Designing a nanobody against a phage transglycosylase

A surface that mixes oily and charged side chains poses a double problem: a binder must cover the nonpolar parts while leaving the charges with water or a suitable partner. Here that surface, made of helices and loops, belongs to a transglycosylase SLT domain-containing protein from an uncultured Caudovirales phage. All structures and binding effects described here are computed, not measured.

Target sequence: MTALLLASALALADPVPEAWLDAVAQIESSSQPAARGDRGAARGEFQFHKEAWADCSKIRRQAKLPIYPYSCATDRAKAREYARTWLTWIQAELSARIGRKALAHETWLAFNLGMSGFARIGYQACLAEEPRYVKAMKMYVIIYAPKDPRK

Starting nanobody: QVQLVESGGGSVQAGGSLRLSCAASGKISGYFSMGWFRQAPGKEREGVAALSISDGSTYYADSVKGRFTVSLDNAKNTVYLQMNSLKPEDTALYYCAAGGLFSGSFRSGDFVRYWGQGTQVTVSA

A model of the two together, with the target as the first chain:
């Protein structure tokens, strides 16, 4: 049932906005395609770990989308395709767990901590440890702070 | 661990004024804001006003702009809400809050680390 519901949610869910991809790349790597983090275990603009990339590949295979090896996490276009898929799936899954549509900073926390990691803090951004608390606030500001051209 | 203690709530006739106080009992991170939320019966909690500790920037809900003023006494670790020209629709339980209460985020309360217990404000027609 869970696997079928997750696949249905992805099939019915709108893709996350492109602005979310831009914000995540900025927060994770300052938009650097060759970035290496987490002692070399994370790669590219979106700082994918190998396990997340593999899980995203499983979802893409089910959706009949192209599959790329983890070495492509440093390829700007392919990493962005994966980030679009992965963040869209995470938002749908997180939304189901919390009973409402997940916000950008919440989706990023689930991406960064892992879904289990975010579950351990009750899906509450205010309980995230530094530096994730500050980065989640930055994500919120980038996406939701009012743009006021009259200023 | 920080505790926020509100005071100054009460009853007032429309057009009147009240001043709420909120004292913090410990160190507040310099990148936090302090501010106020309110919740009327049957409504969701909403952000009212906030002040950034680092640069003094303030944020107000549209419904209170020009009537309410938030201020901070750094020496006392106390934030105030001066409420003027009060209306019956301002009737609510007012909560002090501390955390990421800047600009567009203060409405949601998603980044509030510390909440006060709330103080009642009642405005009679």
């Amino acid at each position: 049932m869970t696997a079928l519901l997750l696949a249905s949610a992805l099939a019915l869910a709108d893709p996350v906005p492109e602005a979310w991809l831009d914000a995540v790349a900025q927060i994770e790597s300052s938009s650097q395609p060759a970035a290496r983090g987490d002692r070399g275990a994370a790669r590219g603009e979106f700082q994918f770990h190998k396990e997340a990339w593999a899980d995203c590949s499983k979802i893409r295979r089910q959706a009949k989308l192209p599959i790329y090896p983890y070495s492509c996490a440093t390829d700007r276009a392919k990493a962005r395709e994966y980030a679009r898929t992965w963040l869209t799936w995470i938002q749908a899954e997180l939304s189901a767990r919390i009973g409402r549509k997940a916000l950008a900073h919440e989706t990023w926390l689930a991406f960064n901590l892992g879904m289990s990691g975010f579950a351990r803090i009750g899906y509450q951004a205010c309980l995230a440890e530094e530096p994730r608390y500050v980065k989640a606030m930055k994500m919120y500001v980038i996406i939701y702070a009012p743009k006021d051209p009259r200023k | 661990q920080v505790q926020l203690v509100e005071s100054g709530g009460g009853s007032v006739q429309a057009g009147g004024s009240l001043r709420l106080s909120c004292a913090a009992s410990g160190k507040i991170s310099g990148y936090f804001s302090m501010g106020w939320f309110r919740q009327a019966p049957g409504k969701e909690r909403e952000g009212v006003a906030a002040l950034s500790i680092s640069d003094g920037s303030t944020y107000y809900a549209d419904s209170v702009k020009g009537r309410f003023t938030v201020s901070l006494d750094n020496a006392k670790n106390t934030v105030y809400l001066q409420m003027n020209s009060l209306k019956p629709e301002d009737t609510a339980l007012y909560y002090c809050a501390a955390g990421g209460l800047f600009s567009g985020s203060f409405r949601s309360g998603d980044f509030v680390r510390y909440w006060g217990q709330g103080t009642q404000v009642t405005v009679s027609a």

Numbering runs sequentially along each chain, without an antibody scheme. At the start, the binder's CDR1 and CDR3 loops gather around target Tyr133, Met137 and Tyr140, with binder Phe111 touching all three. Each round tests replacements on the best design so far, called the template.

What does F102K+R113A do to the starting design? Computed binding goes down. In the template, binder Phe102 rests against target Met137 and Val141, while binder Arg113 lies on target Tyr133 and hydrogen-bonds to the backbone of Cys126 and Ala128. Lysine would bring charge to a nonpolar patch, and alanine cannot make those side-chain bonds. Either could matter, but the variant cannot be placed reliably on the target. The template stays.

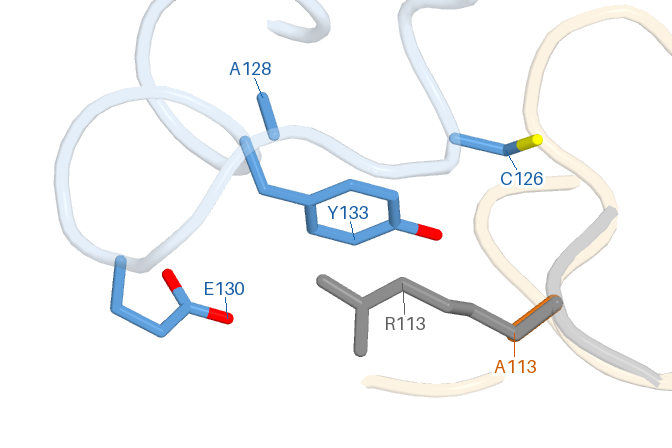
R113A near target Cys126, Ala128, Glu130 and Tyr133, with the variant laid onto the earlier pose and the old side chain gray, the new one orange and target residues blue. In every panel, a dashed line is a polar contact in that particular model; the discussion ignores those that don't recur across predictions.

How does G100W+S105N+D110L fare? It is expected to be a weaker binder and is dropped. Before the change, the backbone of binder Gly100 hydrogen-bonds to target Tyr133, binder Ser105 touches target Tyr140, and binder Asp110 bonds to target His105. Tryptophan adds much bulk and leucine removes a polar group, but with three replacements and no trustworthy pose, the cause is unresolved.

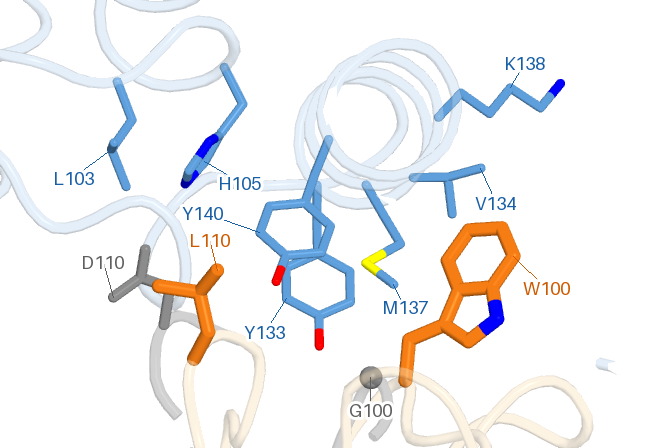
G100W and D110L among target residues including His105, Tyr133, Met137 and Tyr140.

What follows from adding a hydroxyl with F32Y? The result is a predicted gain, and this becomes the template. In CDR1, Phe32 contacts only target Tyr133. Tyr32 keeps that contact, reaches target Met137 and hydrogen-bonds to target Glu130 as the pose shifts. Tyrosine seems to suit this boundary by offering a ring to the nonpolar surface and a donor to the acid.

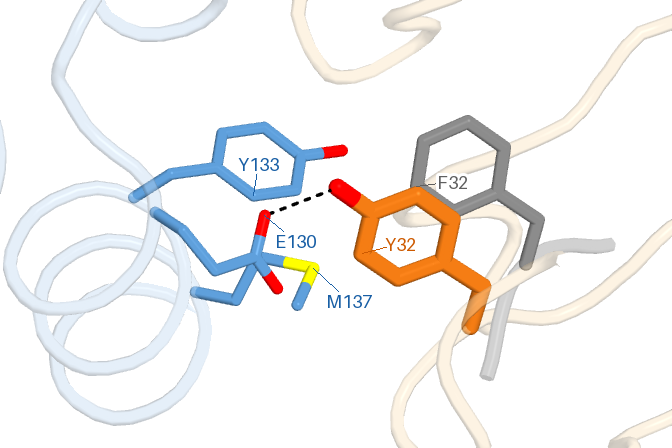
F32Y beside target Glu130, Tyr133 and Met137.

What is the effect of G100T? It is expected to reduce affinity sharply, and the template is unchanged. Binder Gly100 meets target Tyr133 through its backbone, whereas the threonine variant has no dependable pose. A branched side chain may crowd this close approach or disfavor a loop shape open to glycine.

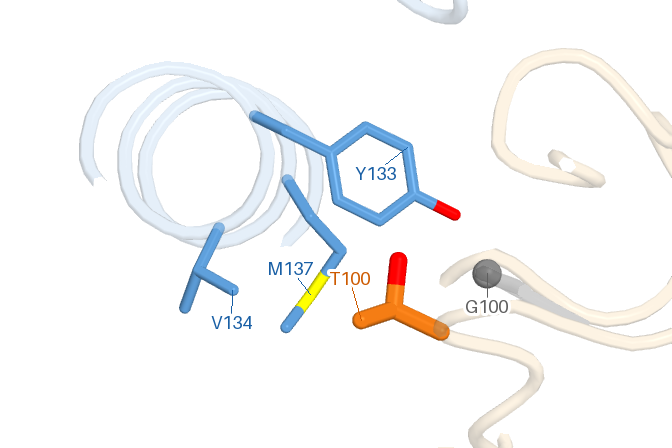
G100T near target Tyr133, Val134 and Met137.

Where does I28L+S105T+R113K land? It comes out ahead in the prediction, and all three replacements are carried forward. Binder residue 28 has no lasting target contact in either form, and binder Thr105 only grazes target Tyr140, which serine packed against. Binder Lys113 keeps arginine's contacts with target Tyr133 and the backbone of Cys126 and Ala128, but loses the template's salt bridge to target Glu130. The pose shifts, moving binder Tyr31 from target Val134 to Met137 and taking binder Phe111 off target Tyr140. These contacts do not explain the gain or single out one replacement.

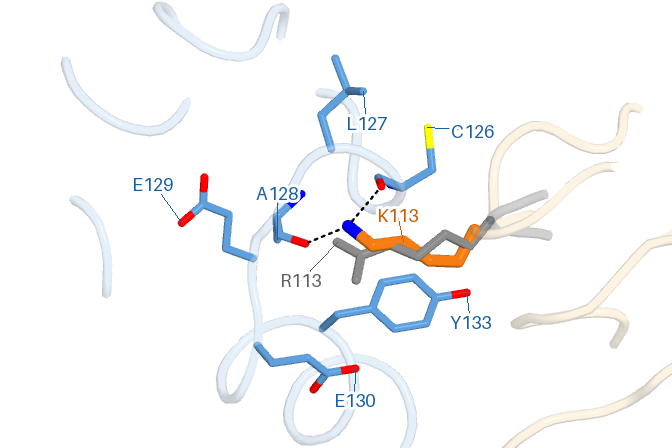
R113K beside target Cys126 through Glu130 and Tyr133.

What happens with F102G? Computed binding goes down steeply, so phenylalanine stays. The binder's ring covers target Met137, Tyr140 and Val141, while glycine holds on to none of them. Binder Tyr31 returns from Met137 to Val134 and binder Phe111 regains Tyr140, but this apparently cannot make up for uncovering the nonpolar patch.

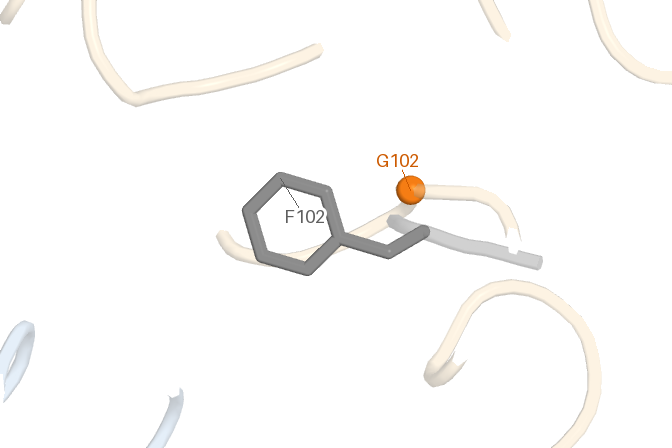
F102G, with the old binder laid onto the new pose and no target residue near enough to draw.

How does Y31L+S108G compare? This pair is expected to enhance affinity and joins the template. Binder Leu31 gives up tyrosine's contacts with target Met137, Lys138 and Val141, while binder Gly108 just brushes target Asp148, where serine had no stable contact. In the shifted pose, binder Tyr32 leaves Met137 and binder Phe102 leaves Tyr140 and Val141. Binder Asp110, however, gains a hydrogen bond to target His105 and a backbone bond to target Cys126, despite nearing the like charge of target Glu106. This polar anchoring may account for the gain, though neither replacement is tested alone.

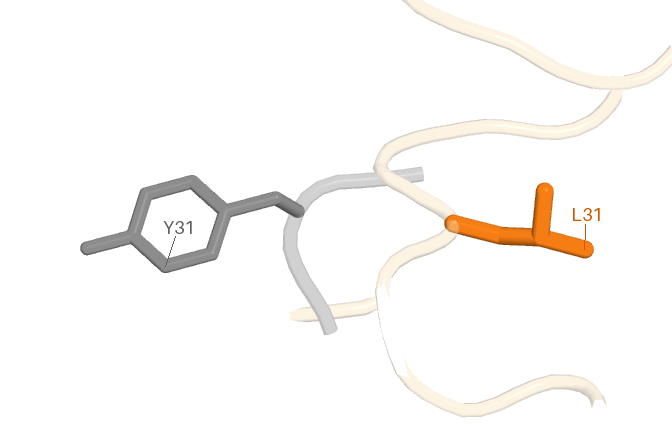
Y31L, with the old binder laid onto the new pose and no target residue within drawing range.

What does S52L do in CDR2? It brings a large predicted loss and is discarded. Neither serine nor leucine steadily touches the target. Yet the pose moves: binder Tyr32 gains target Val134 and Met137, and binder Asp110 loses the salt bridge it makes with target Arg150 in the template. The bulkier leucine may act indirectly by disturbing the binder's loops.

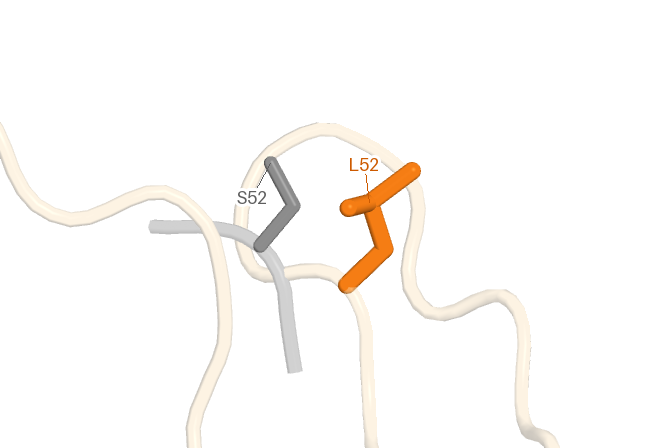
S52L, with no target residue close enough to show.

What comes of the extra methylene in V112I? The variant comes out behind in the prediction, so valine remains. Both binder side chains only skim target Cys126. Binder Tyr32 picks up target Met137, but the bridge from binder Asp110 to target Arg150 again disappears, which may outweigh the added packing.

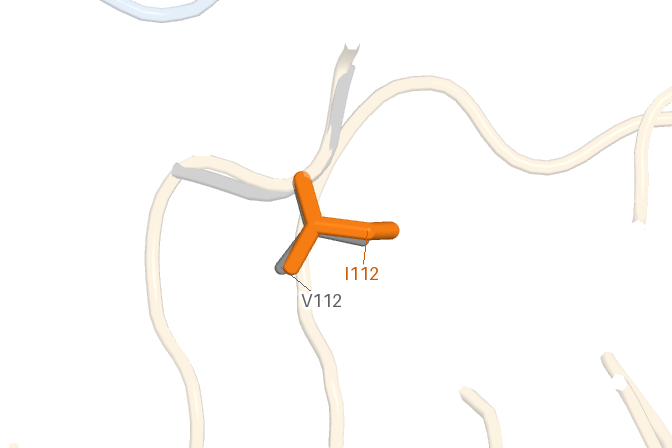
V112I, with no target residue near enough to appear.

How does a new charge from S103E play out? The variant is expected to be a stronger binder and becomes the template. Neither serine nor glutamate makes a persistent target contact from this CDR3 position. The new contact lies elsewhere, between binder Asp110 and target Tyr140. An effect on loop shape or overall charge is possible, but the contacts leave the reason open.

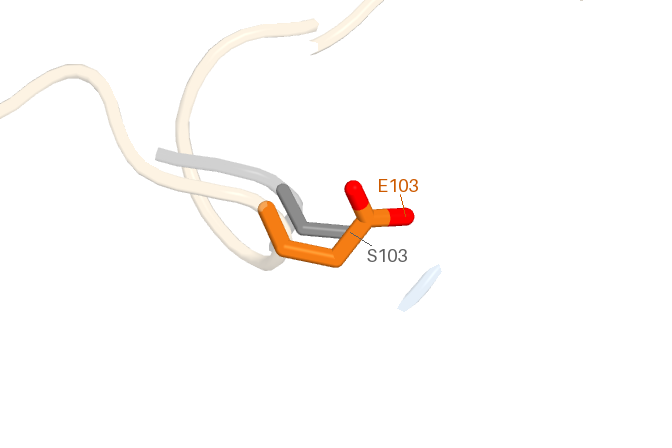
S103E, with no target residue within drawing range.

What about F102G+T105S? Computed binding goes down a long way, and both replacements are dropped. Binder Phe102 and Thr105 both lie against target Met137 in the template. Glycine and serine abandon it, although serine retains threonine's contact with target Tyr140. Binder Asp110 also leaves Tyr140, and framework Glu46 loses its salt bridge to target Lys151. Uncovering Met137 is a plausible cause, in line with F102G alone, but serine's share is unknown.

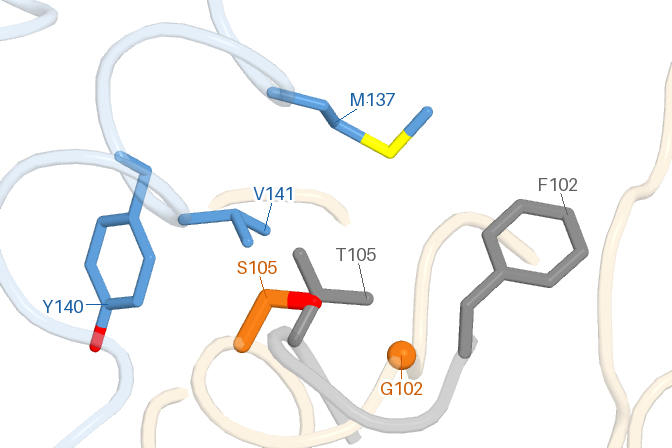
T105S and F102G near target Met137, Tyr140 and Val141.

What does G100R bring? It is expected to be a much weaker binder, so glycine stays. Binder Arg100 keeps the backbone bond to target Tyr133, lies along Tyr133, Val134 and Met137, and forms a salt bridge with target Glu130. Binder Lys113 also regains bonds to the target backbone. However, binder Tyr32 loses its bond to Glu130 and binder Asp110 leaves target Tyr140. New contacts can displace existing ones, and as with threonine, a side chain here may strain the loop.

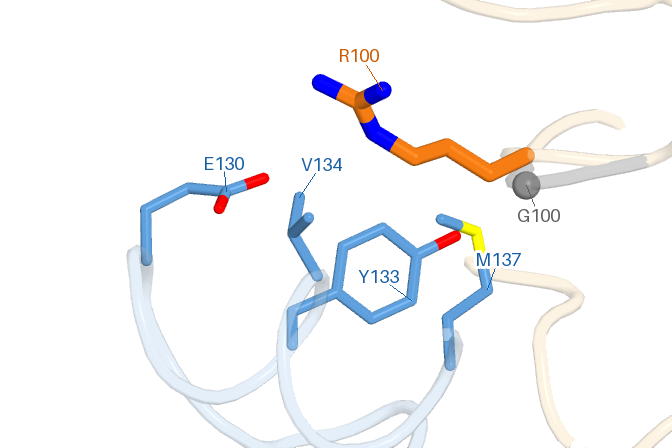
G100R beside target Glu130, Tyr133, Val134 and Met137.

How does G104E turn out? It falls far behind in the prediction and is set aside. Binder Gly104 lightly touches target Tyr140, Val141 and Ala145. Glutamate presses against the latter two, while binder Asp110 loses Tyr140. The likely cost is a carboxylate partly shielded from water by nonpolar neighbors, perhaps along with lost glycine flexibility.

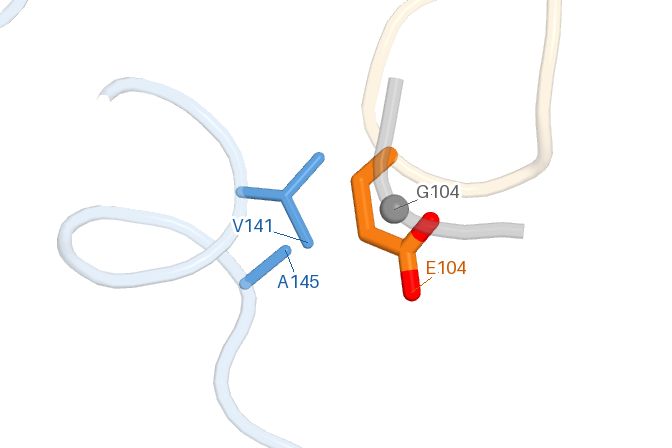
G104E next to target Val141 and Ala145.

What is the result of Y32L+G100S? The predicted loss is large, and the template holds. Binder Leu32 loses both of tyrosine's partners, target Glu130 and Tyr133. Binder Ser100 keeps glycine's backbone bond to Tyr133 and adds packing and another hydrogen bond there, while binder Thr105 slips off target Tyr140. Losing either the tyrosine or the glycine could be responsible.

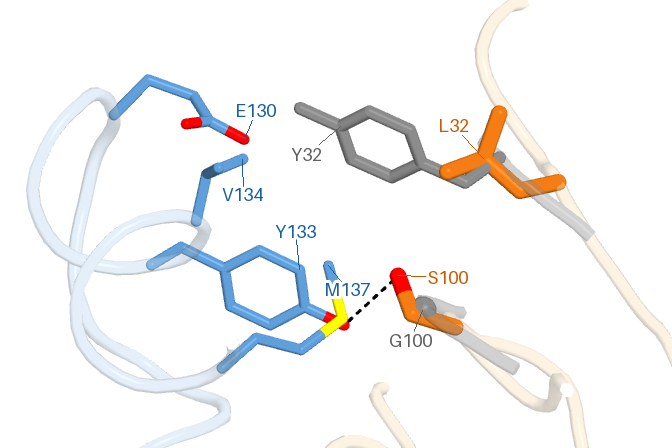
G100S and Y32L near target Glu130, Tyr133, Val134 and Met137.

How does Y32R measure up? It is expected to reduce affinity, so tyrosine is kept. Binder Arg32 turns the hydrogen bond with target Glu130 into a salt bridge but no longer lies against target Tyr133. The contacts of binder Glu46 with target Lys151 and binder Asp110 with target Tyr140 also vanish. An ion pair here seems worth less than a ring and hydroxyl together.

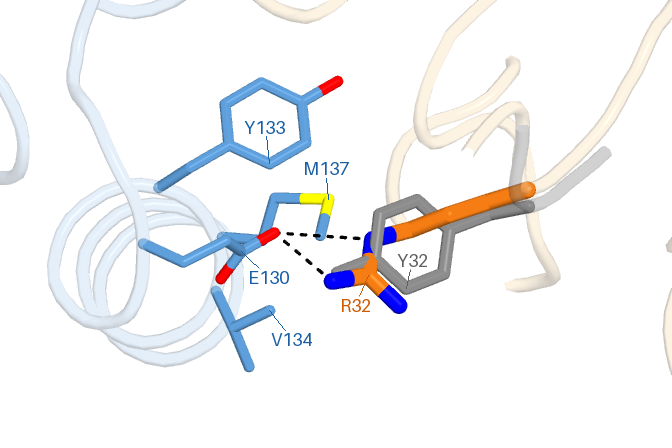
Y32R near target Glu130, Tyr133, Val134 and Met137.

What happens when D110N removes a charge? Computed binding goes down sharply, and aspartate stays. Binder Asp110 bonds to target His105 and Cys126, lies against Tyr140 and forms a salt bridge with Arg150. Asparagine keeps only Tyr140, adding a hydrogen bond to it. Binder Glu46 also loses target Lys151, and binder Phe111 loses target Ala125. The carboxylate's partnerships apparently outweigh any repulsion from nearby target Glu106.

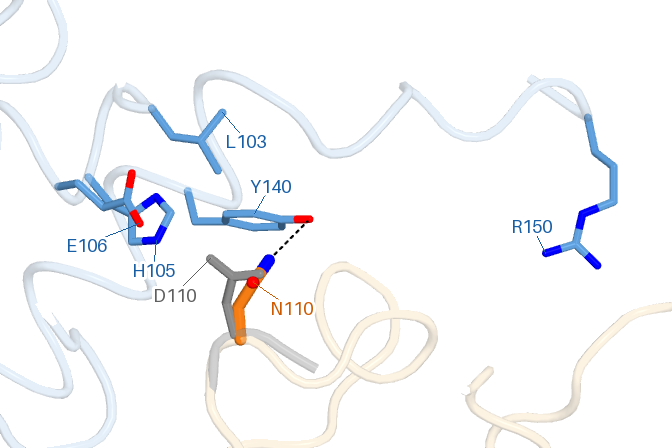
D110N among target Leu103, His105, Glu106, Tyr140 and Arg150.

The best design overall is the template from the S103E round, carrying I28L+Y31L+F32Y+S103E+S105T+S108G+R113K. It comes out far ahead of the start in the prediction, with a confidently modelled interface.

Final nanobody: QVQLVESGGGSVQAGGSLRLSCAASGKLSGLYSMGWFRQAPGKEREGVAALSISDGSTYYADSVKGRFTVSLDNAKNTVYLQMNSLKPEDTALYYCAAGGLFEGTFRGGDFVKYWGQGTQVTVSA

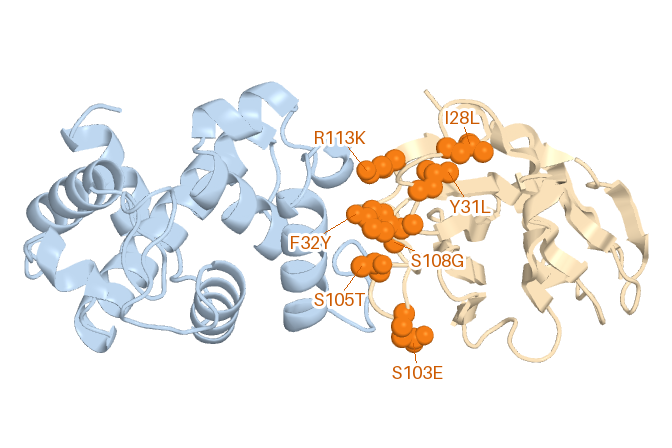
The whole final complex, with the target pale blue, the binder pale orange and side chains that differ from the start as orange spheres.

The predictions favor aromatic cover for the target's helical surface. Binder Phe102 covers target Met137, and binder Tyr32 pairs ring packing on target Tyr133 with a hydrogen bond to Glu130. Binder Phe111, never varied, spans target His105, Ala125, Tyr133, Ala136, Met137 and Tyr140. Binder Thr105 and Lys113 add packing, though their separate value is untested. At the polar edge, the predictions favor aspartate at binder position 110, facing target His105 and Arg150, with binder Glu46 meeting target Lys151 nearby. They also favor glutamate at binder position 103, for reasons that remain unclear.

Among the residues tried, the predictions prefer glycine at binder positions 100 and 104. They argue against stripping the rings from positions 32 and 102, neutralizing Asp110, setting an acid against target Val141 and Ala145, and enlarging binder Ser52 or Val112, even though those two have little or no direct contact with the target.